# Fitting a nanobody to phosphoribosylanthranilate isomerase

How can one binder cover greasy side chains, pair with exposed backbone and accommodate charges of both signs? That is the problem posed by this site on N-(5'-phosphoribosyl)anthranilate isomerase from Clostridium kluyveri, where helices, loops and strands meet. All structures and outcomes here are computed predictions, and real binding may differ.

Target sequence: MIKVKICGLKRDEDIKCVNRYKPDYVGFVFSKSKRQVNLEQAKMLIANLDSSIKSVGVFVDEALEYVYNTSKILALDVIQFHGLEDEEYMRHFNEFTIWKALKVRCREDILNLNYKYADGIVLDNKTAGSGKCFDWDIARHIKIKKDLILAGGINEENVETAAYIVNPDIVDVSSGVESQGYKDSSKIKMFIEKVRNIK

Starting nanobody: QLQLVESGGGLVQAGGSMRLSCAASRNSGIKVVGWHRQAPGKQRELVAKIVGELIAYADSVKGRFTISRDNTKNTVYLQMNSLKVEDTAVYYCAAFLFNEHQQYWGQGTQVTVSS

Structure prediction before any mutation:
């Protein structure tokens, strides 16, 4: 059964929504973006998150000490590195579950998925936040022992096709469940229900 | 794997205080630990929890209940003050471990608040 991640939570209302509909993961973005949260905001959000939902902290090329302390304070289930973090950087976080994000434009971007210090690989499009998907056929034959997370332009209308082509362990949605820049409770509900019904 | 044993329940008069304890068989790997309660005919509800260094309370108990943890004894406490009849319930200790989706529960301890 494919698991669901809802990324970019920022408001108390977002927490109430996911507590109701229970995705498997939720993401908090700590680096520059329109969905950025700081440590104090995240404290309030995570304290009220249903304990059955796993928390993911998303970081882009942040200072090692900042990522480490933030992750410990919040008891994050997963650290997601979405920048140029290499194996040397990531090895400092070996006590955590680590996801490494790759920006995919072409097959060459996924030729080597052997990351020693990553427990999962996130496939995202080259242009983050564009709402565009990469060509999923590029990822059709990926076979890895680690978790495979499919992101980048995912929404209710395309998730069945994306899942069929890529066969990911987790689908990750952000803007695809938003209205006017905010998480939309009805879209989140429908997205989760759609994914739960995929064979 | 993880075992949780509650103690400290019983009968108390309204306005009184009571302290519950939850002994855990280990403290390593615990992401979330806390208390839930289930009143007769109602669904089990969160009372208080500790998530890493964070603490959260249900609105109905804020200012009256305090959760704390002693890691040297692998024990979580719930101090309940200014008790009301509506606090009558079976109180359960619960925990989640890192990297697991399964929640662990104790067997529960009865708290009865009389008027």
């Amino acid at each position: 059964m494919i698991k669901v991640k809802i990324c970019g939570l920022k408001r108390d209302e977002d927490i109430k929504c996911v507590n109701r509909y229970k995705p498997d993961y939720v993401g908090f973005v700590f680096s520059k973006s329109k969905r950025q949260v700081n440590l104090e905001q995240a404290k309030m959000l995570i304290a009220n998150l249903d304990s059955s939902i796993k928390s993911v902290g998303v970081f882009v090329d942040e200072a090692l000490e900042y990522v480490y302390n933030t992750s410990k304070i919040l008891a994050l289930d997963v650290i997601q590195f979405h920048g140029l973090e290499d194996e040397e950087y990531m090895r400092h976080f070996n006590e955590f579950t680590i996801w490494k994000a790759l920006k995919v434009r072409c097959r060459e971007d996924i030729l080597n998925l052997n990351y020693k210090y990553a427990d999962g690989i996130v496939l995202d499009n080259k242009t983050a936040g564009s709402g565009k998907c990469f060509d999923w056929d590029i990822a059709r034959h990926i076979k890895i022992k680690k978790d495979l997370i499919l992101a980048g332009g995912i929404n209710e209308e395309n998730v069945e096709t994306a899942a069929y082509i890529v066969n990911p362990d987790i689908v990750d949605v952000s803007s695809g469940v938003e209205s006017q820049g905010y998480k939309d409770s009805s879209k989140i509900k429908m997205f989760i229900e759609k994914v739960r019904n995929i064979k | 794997q993880l075992q949780l044993v509650e103690s400290g329940g019983g009968l108390v008069q309204a306005g009184g205080s009571m302290r519950l304890s939850c002994a855990a068989s280990r403290n390593s790997g615990i992401k979330v630990v806390g208390w839930h309660r289930q009143a007769p005919g109602k669904q089990r509800e969160l009372v208080a929890k500790i998530v890493g260094e964070l603490i959260a309370y249900a609105d109905s108990v804020k200012g009256r209940f305090t959760i704390s943890r002693d890691n040297t004894k692998n024990t979580v406490y719930l101090q309940m003050n200014s008790l009301k009849v509506e606090d009558t319930a079976v109180y359960y200790c619960a925990a989640f471990l890192f990297n697991e989706h399964q929640q662990y529960w104790g067997q529960g301890t009865q708290v009865t608040v009389s008027s």

Numbering runs sequentially along each chain, without an antibody scheme. The binder's CDR1 loop meets target S51 and D77, CDR2 lies against helical residues including A47 and I73, and CDR3 reaches S52, A75 and T97. Each round modifies the parent, meaning the best design so far, and is judged against it.

## Round 1: K31→R

Binder K31, in CDR1, rests against target D77 and forms a salt bridge with it. Which way does predicted affinity move with K31→R?

Sharply downward, so the parent stays. No reliable pose emerges, and since arginine keeps the positive charge, there is no evident explanation.

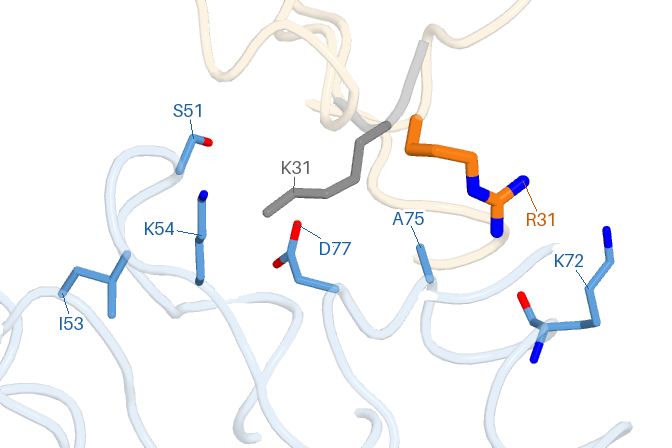
K31→R is overlaid on the parent's pose, with the old side chain gray, the new one orange and target residues, including S51 and D77, blue. The close-ups each come from a single predicted structure, whose polar contacts are dashed; the description keeps to bonds found in a majority of the models.

## Round 2: L54→V

Binder L54, in CDR2, nestles among target K43, I46, A47 and L74. Does L54→V make the binder stick better?

Yes, predicted binding improves greatly, and this variant becomes the parent. Valine touches only K43 and A47, but binder V51 now meets target I46, and binder F98 meets target D77. The shorter side chain may let the surrounding loops settle more snugly.

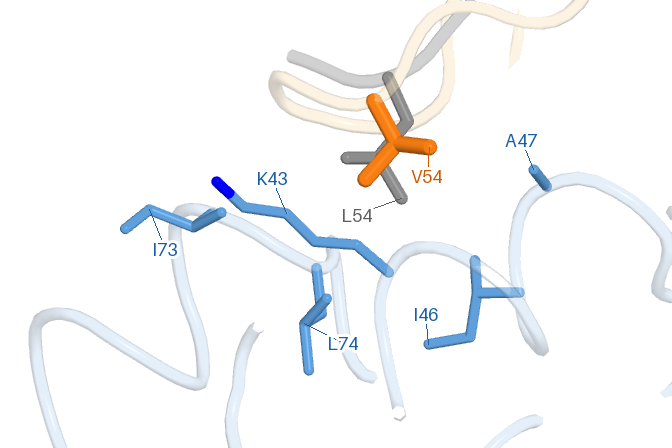
L54→V is shown among target K43, I46, A47 and L74.

## Round 3: G52→S and F96→M

Binder G52, in CDR2, grazes target K72, I73 and A75, while F96, in CDR3, lies on target S51 and S52. What are G52→S and F96→M likely to do to binding?

Likely diminish it greatly, so neither is kept. The variant cannot be placed with confidence. Losing glycine's flexibility or the flat aromatic ring could be responsible.

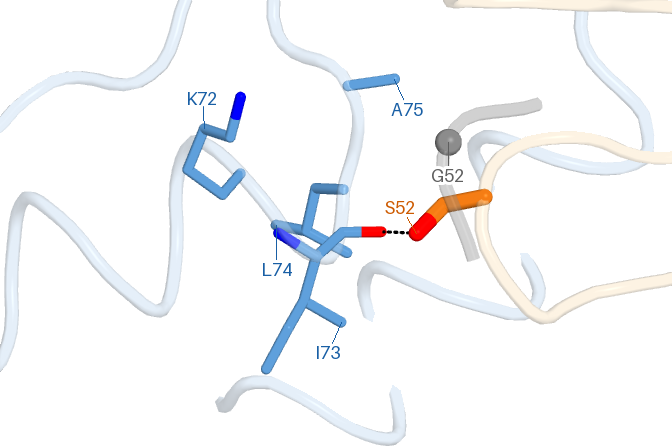
G52→S appears beside target K72, I73, L74 and A75.

## Round 4: K31→R

In the parent carrying V54, binder K31 still pairs with target D77. Is the K31→R variant a stronger binder than this parent?

Yes, it is predicted to be stronger, and it becomes the parent. Arginine keeps the D77 contacts and adds a hydrogen bond to the backbone of target S51, while binder K49 also bonds to S51. Its broad guanidinium group can serve two partners, but given round 1, the benefit apparently depends on how the binder sits with V54.

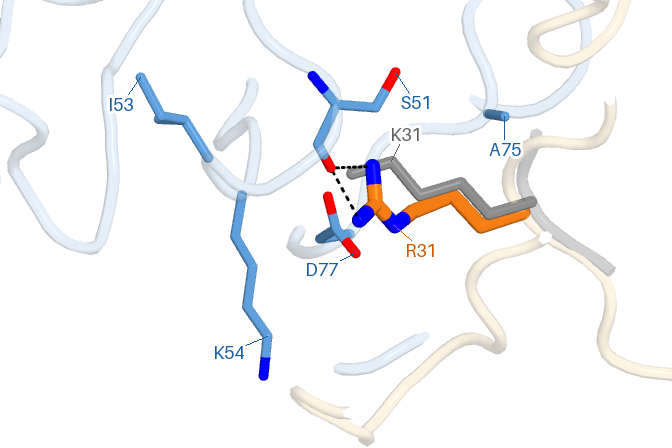
K31→R is shown with target S51, I53 and D77.

## Round 5: F96→D and H101→D

Binder F96 covers target S51 and S52, and H101, also in CDR3, only brushes target K3 and K54. How do F96→D and H101→D alter the interaction?

They leave its computed strength about the same, and the parent stays. D101 forms a salt bridge with target K54, and binder R31 gains a hydrogen bond to target I53's backbone, but D96 hardly reaches S51. A new charge pair may be offsetting lost packing.

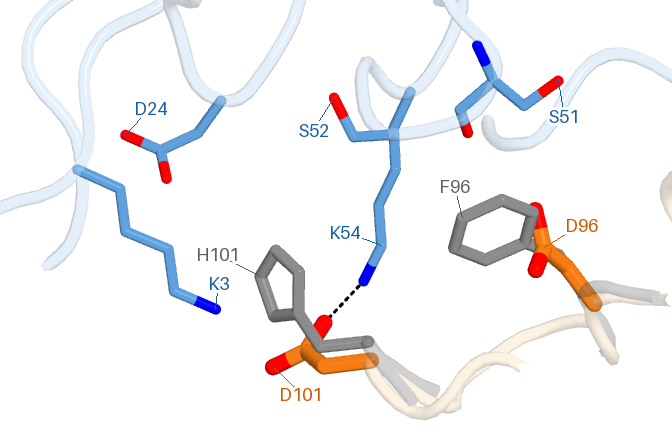
F96→D and H101→D appear with target K3, S51, S52 and K54.

## Round 6: V51→D and N99→W

Binder V51, in CDR2, leans on target I46, and N99, in CDR3, hydrogen-bonds to target T97. What would you expect from V51→D with N99→W?

Expect much weaker binding, so both are dropped. No dependable pose is found. A charge beside isoleucine could be costly, as could a bulky ring replacing a small polar partner, and the pair cannot tell us which.

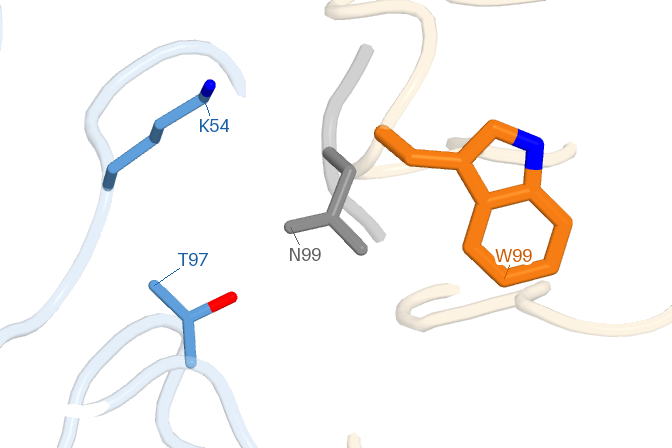
N99→W is laid onto the parent's pose near target K54 and T97.

## Round 7: H101→D and Q102→H

Binder H101 skims target K3 and K54, while its neighbor Q102 has no consistent target contact. Which way does affinity move with H101→D and Q102→H?

Upward, in the prediction, and both are carried forward. D101 forms salt bridges with both lysines, H102 makes no lasting contact, and binder K49 loses its bond to target S51. Charge pairing is the plausible cause, although neither substitution is tested alone.

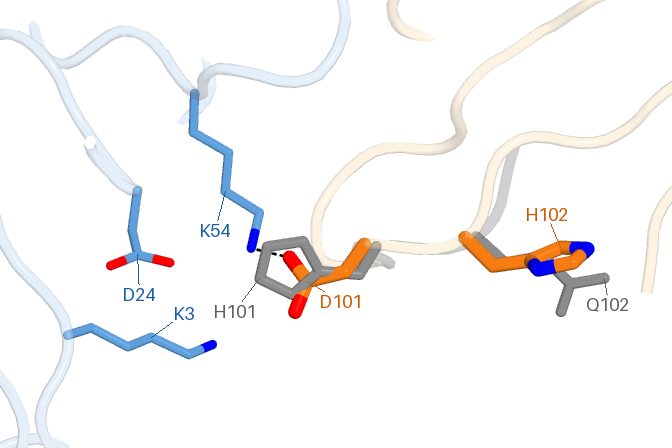
H101→D and Q102→H are shown with target K3, D24 and K54.

## Round 8: R31→E

Binder R31 engages both target D77 and the S51 backbone. Does R31→E help the binder hold on?

No, predicted binding is far worse, and arginine stays. The variant has no convincing pose, probably because glutamate faces D77 with a like charge and cannot donate the hydrogen bond.

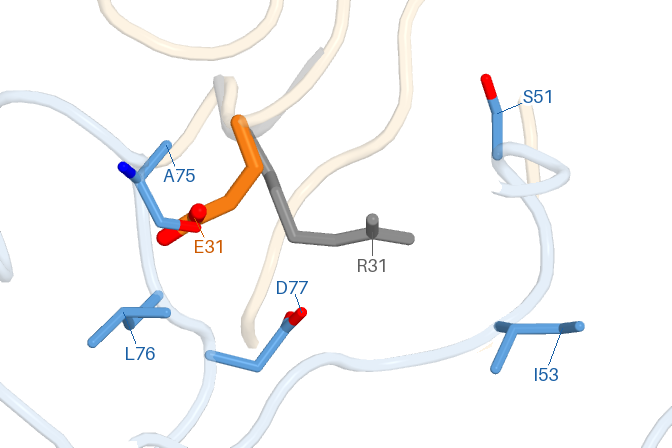
R31→E is laid onto the parent's pose beside target S51 and D77.

## Round 9: D101→W

Binder D101 bridges target K3 and K54, both on strands. What is D101→W likely to do to binding?

Likely weaken it severely, so aspartate remains. Tryptophan lies against K54, both salt bridges vanish and the pose shifts. This supports a role for the negative charge, though added bulk may also matter.

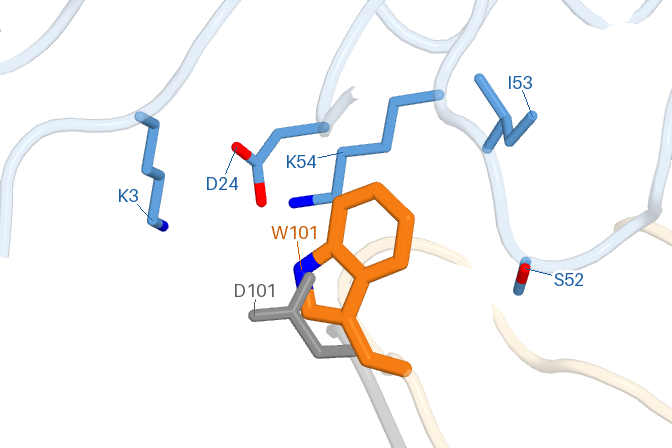
D101→W appears with target K3, S52 and K54.

## Round 10: G52→P

Binder G52 sits just within reach of target K72, I73 and A75. Is the G52→P variant a stronger binder than the parent?

No, it is predicted to be far weaker and is set aside. Proline and binder V51 now touch target A75, and binder K49 bonds to target I46's backbone. However, binder V32 leaves target S51, binder V51 leaves I46, and binder E53 loses its backbone hydrogen bond with target I73. The rigid ring probably reshapes CDR2.

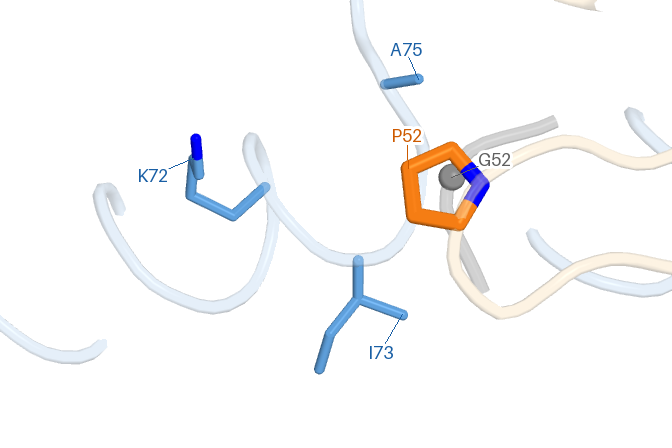
G52→P is shown beside target K72, I73 and A75.

## Round 11: V51→R and F96→H

Binder V51 contacts target I46, and binder F96 rests on target S51 and S52. How do V51→R and F96→H change the interaction?

The modelled interaction is diminished, and the parent stays. Both positions keep their packing partners, and R51 adds a salt bridge to target D77 and a hydrogen bond to target I53's backbone. Binder K49, though, loses its bond to target A47's backbone. The contacts alone do not explain the decline, but burying arginine may cost more than it returns.

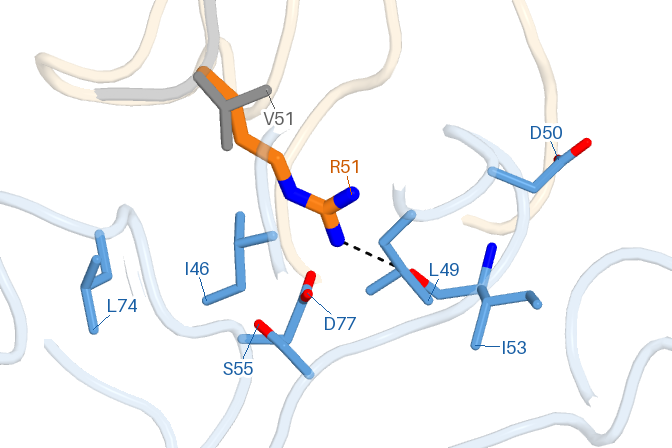
V51→R appears among target I46, I53 and D77.

## Round 12: A56→Y

Binder A56, in CDR2, touches target A47. What would you expect if A56→Y were applied?

Expect roughly unchanged binding, so alanine is retained. Tyrosine still touches A47, binder K49 regains its bond to target S51, and binder F98 loses contact with target D77. There seems to be room for a ring here, but little for it to gain.

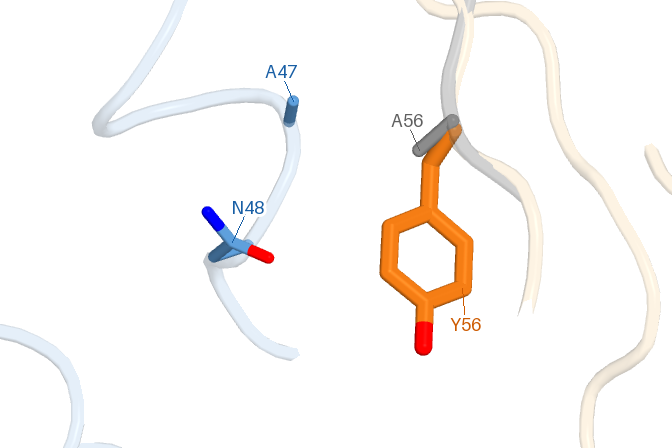
A56→Y is shown next to target A47 and N48.

## Round 13: V54→D

Binder V54 sits against target K43 and A47. Where does affinity go with V54→D?

Steeply downward, by prediction, and valine stays. No trustworthy pose results. Despite the nearby lysine, this helical patch is largely nonpolar and probably cannot repay the cost of stripping water from aspartate.

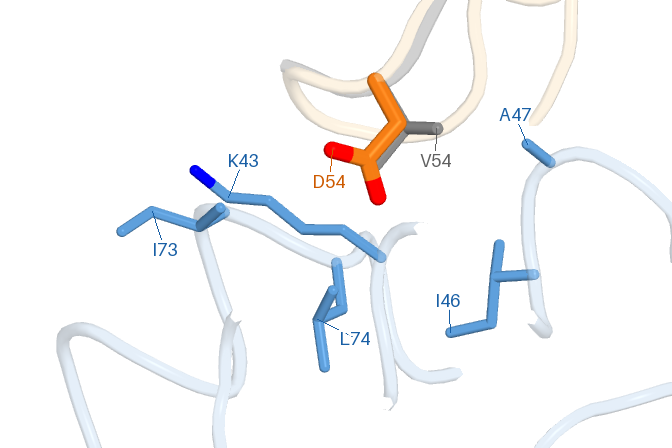
V54→D is laid onto the parent's pose near target K43, I46 and A47.

## Round 14: G52→K and F96→L

Binder G52 lightly touches target K72, I73 and A75, while binder F96 covers target S51 and S52. Do G52→K and F96→L make the binder stick better?

No, computed binding is much worse, and neither is kept. The pose is uncertain. As in round 3, glycine and the aromatic ring disappear together, so their effects cannot be separated.

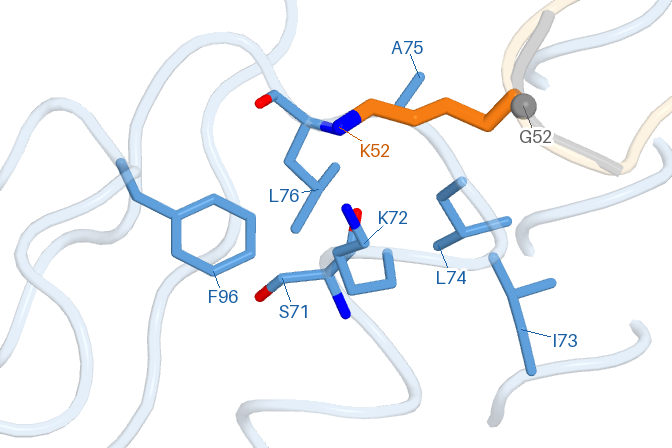
G52→K is laid onto the parent's pose beside target K72, I73 and A75.

## Round 15: E53→N and V54→L

Binder E53, in CDR2, lies against target I73, and their backbones share a hydrogen bond. Binder V54 meets target K43 and A47. What are E53→N and V54→L likely to do to binding?

Likely reduce it greatly, leaving the parent in place. N53 keeps the backbone bond but loses the packing. Leucine touches target K43, I46 and L74, while binder V51 loses I46. This mirrors round 2 and suggests that leucine crowds out V51, though N53 may contribute.

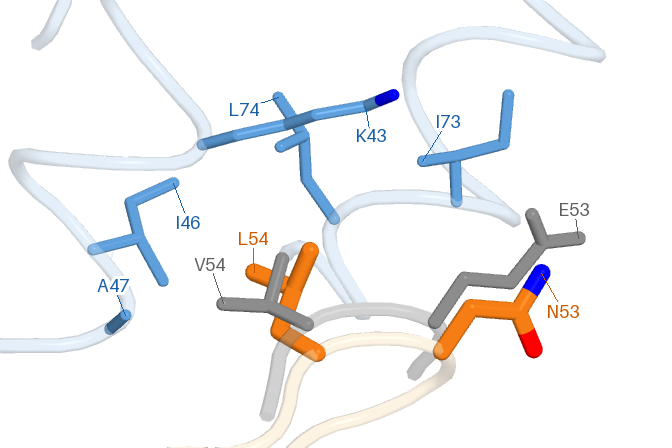
E53→N and V54→L appear with target K43, I46, I73 and L74.

## Round 16: V54→R

The parent's V54 offers a compact, nonpolar surface to target K43 and A47. Is the V54→R variant a stronger binder?

No, it is predicted to be much weaker and is discarded. It finds no reliable pose, plausibly because arginine is too long and brings positive charge close to K43.

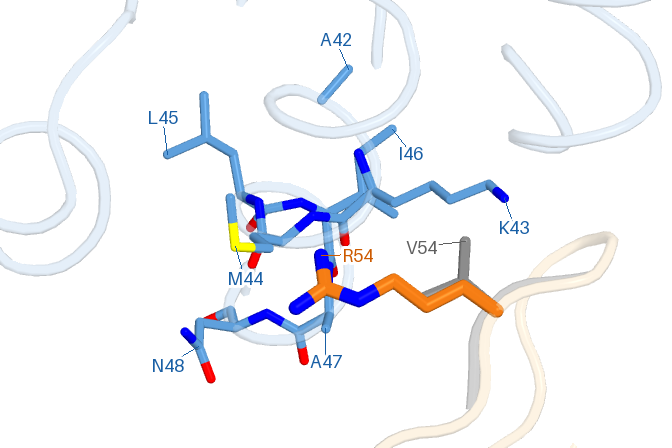
V54→R is laid onto the parent's pose against target K43, I46 and A47.

## Round 17: G52→H

Lacking a side chain, binder G52 makes only glancing contact with target K72, I73 and A75. How does G52→H alter the interaction?

The predicted interaction is greatly diminished, so glycine stays. Histidine touches K72 and I73 and hydrogen-bonds to the K72 backbone. Yet binder E53 loses both its packing and its backbone bond with I73, and binder V51 loses target I46. As with proline, new local contacts seem to displace the neighbors.

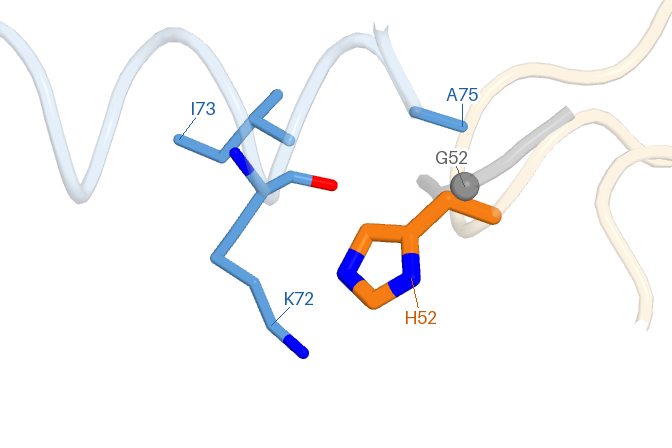
G52→H is shown with target K72, I73 and A75.

## What this target wants from a binder

The best design is the one from round 7, carrying K31→R, L54→V, H101→D and Q102→H. It is predicted to bind far better than the start, and its modelled interface is confident.

Final sequence: QLQLVESGGGLVQAGGSMRLSCAASRNSGIRVVGWHRQAPGKQRELVAKIVGEVIAYADSVKGRFTISRDNTKNTVYLQMNSLKVEDTAVYYCAAFLFNEDHQYWGQGTQVTVSS

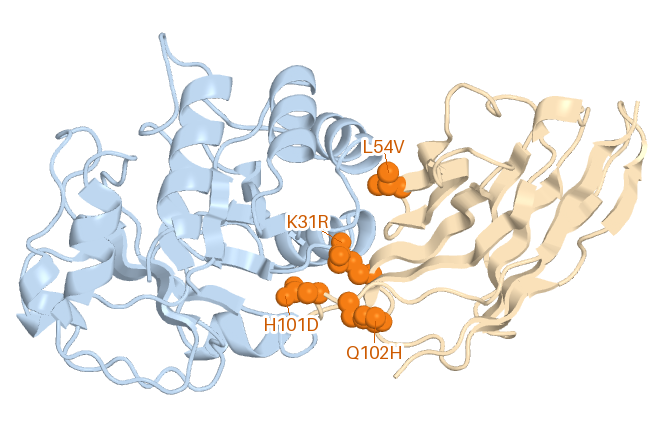
The whole final complex shows the target in pale blue and the binder in pale orange, with side chains that differ from the start as orange spheres.

The predictions favor complementary charges in CDR1 and CDR3. Binder R31 pairs with target D77 and the S51 backbone, although it beats lysine only once V54 is present. Binder D101 pairs with target K3 and K54. Reversing the charge at 31 or placing a bulky aromatic at 101 is strongly disfavored.

Against the helices, the predictions favor a compact CDR2: valine at binder position 54, glycine at 52, V51 resting on target I46, and E53 holding target I73. Longer or charged residues at 54 fare poorly, as does every variant that replaces G52, whereas position 56 tolerates tyrosine.

Binder K49 bonds to the backbone of target A47 and L49, binder V32 and F96 cover the target's serine loop, binder F98 lies on target A75 and D77, and binder N99 bonds to target T97. None of these is varied alone, so their individual importance remains uncertain. Across the site, the predictions favor preserving the close fit of CDR2 over adding contacts that disturb it.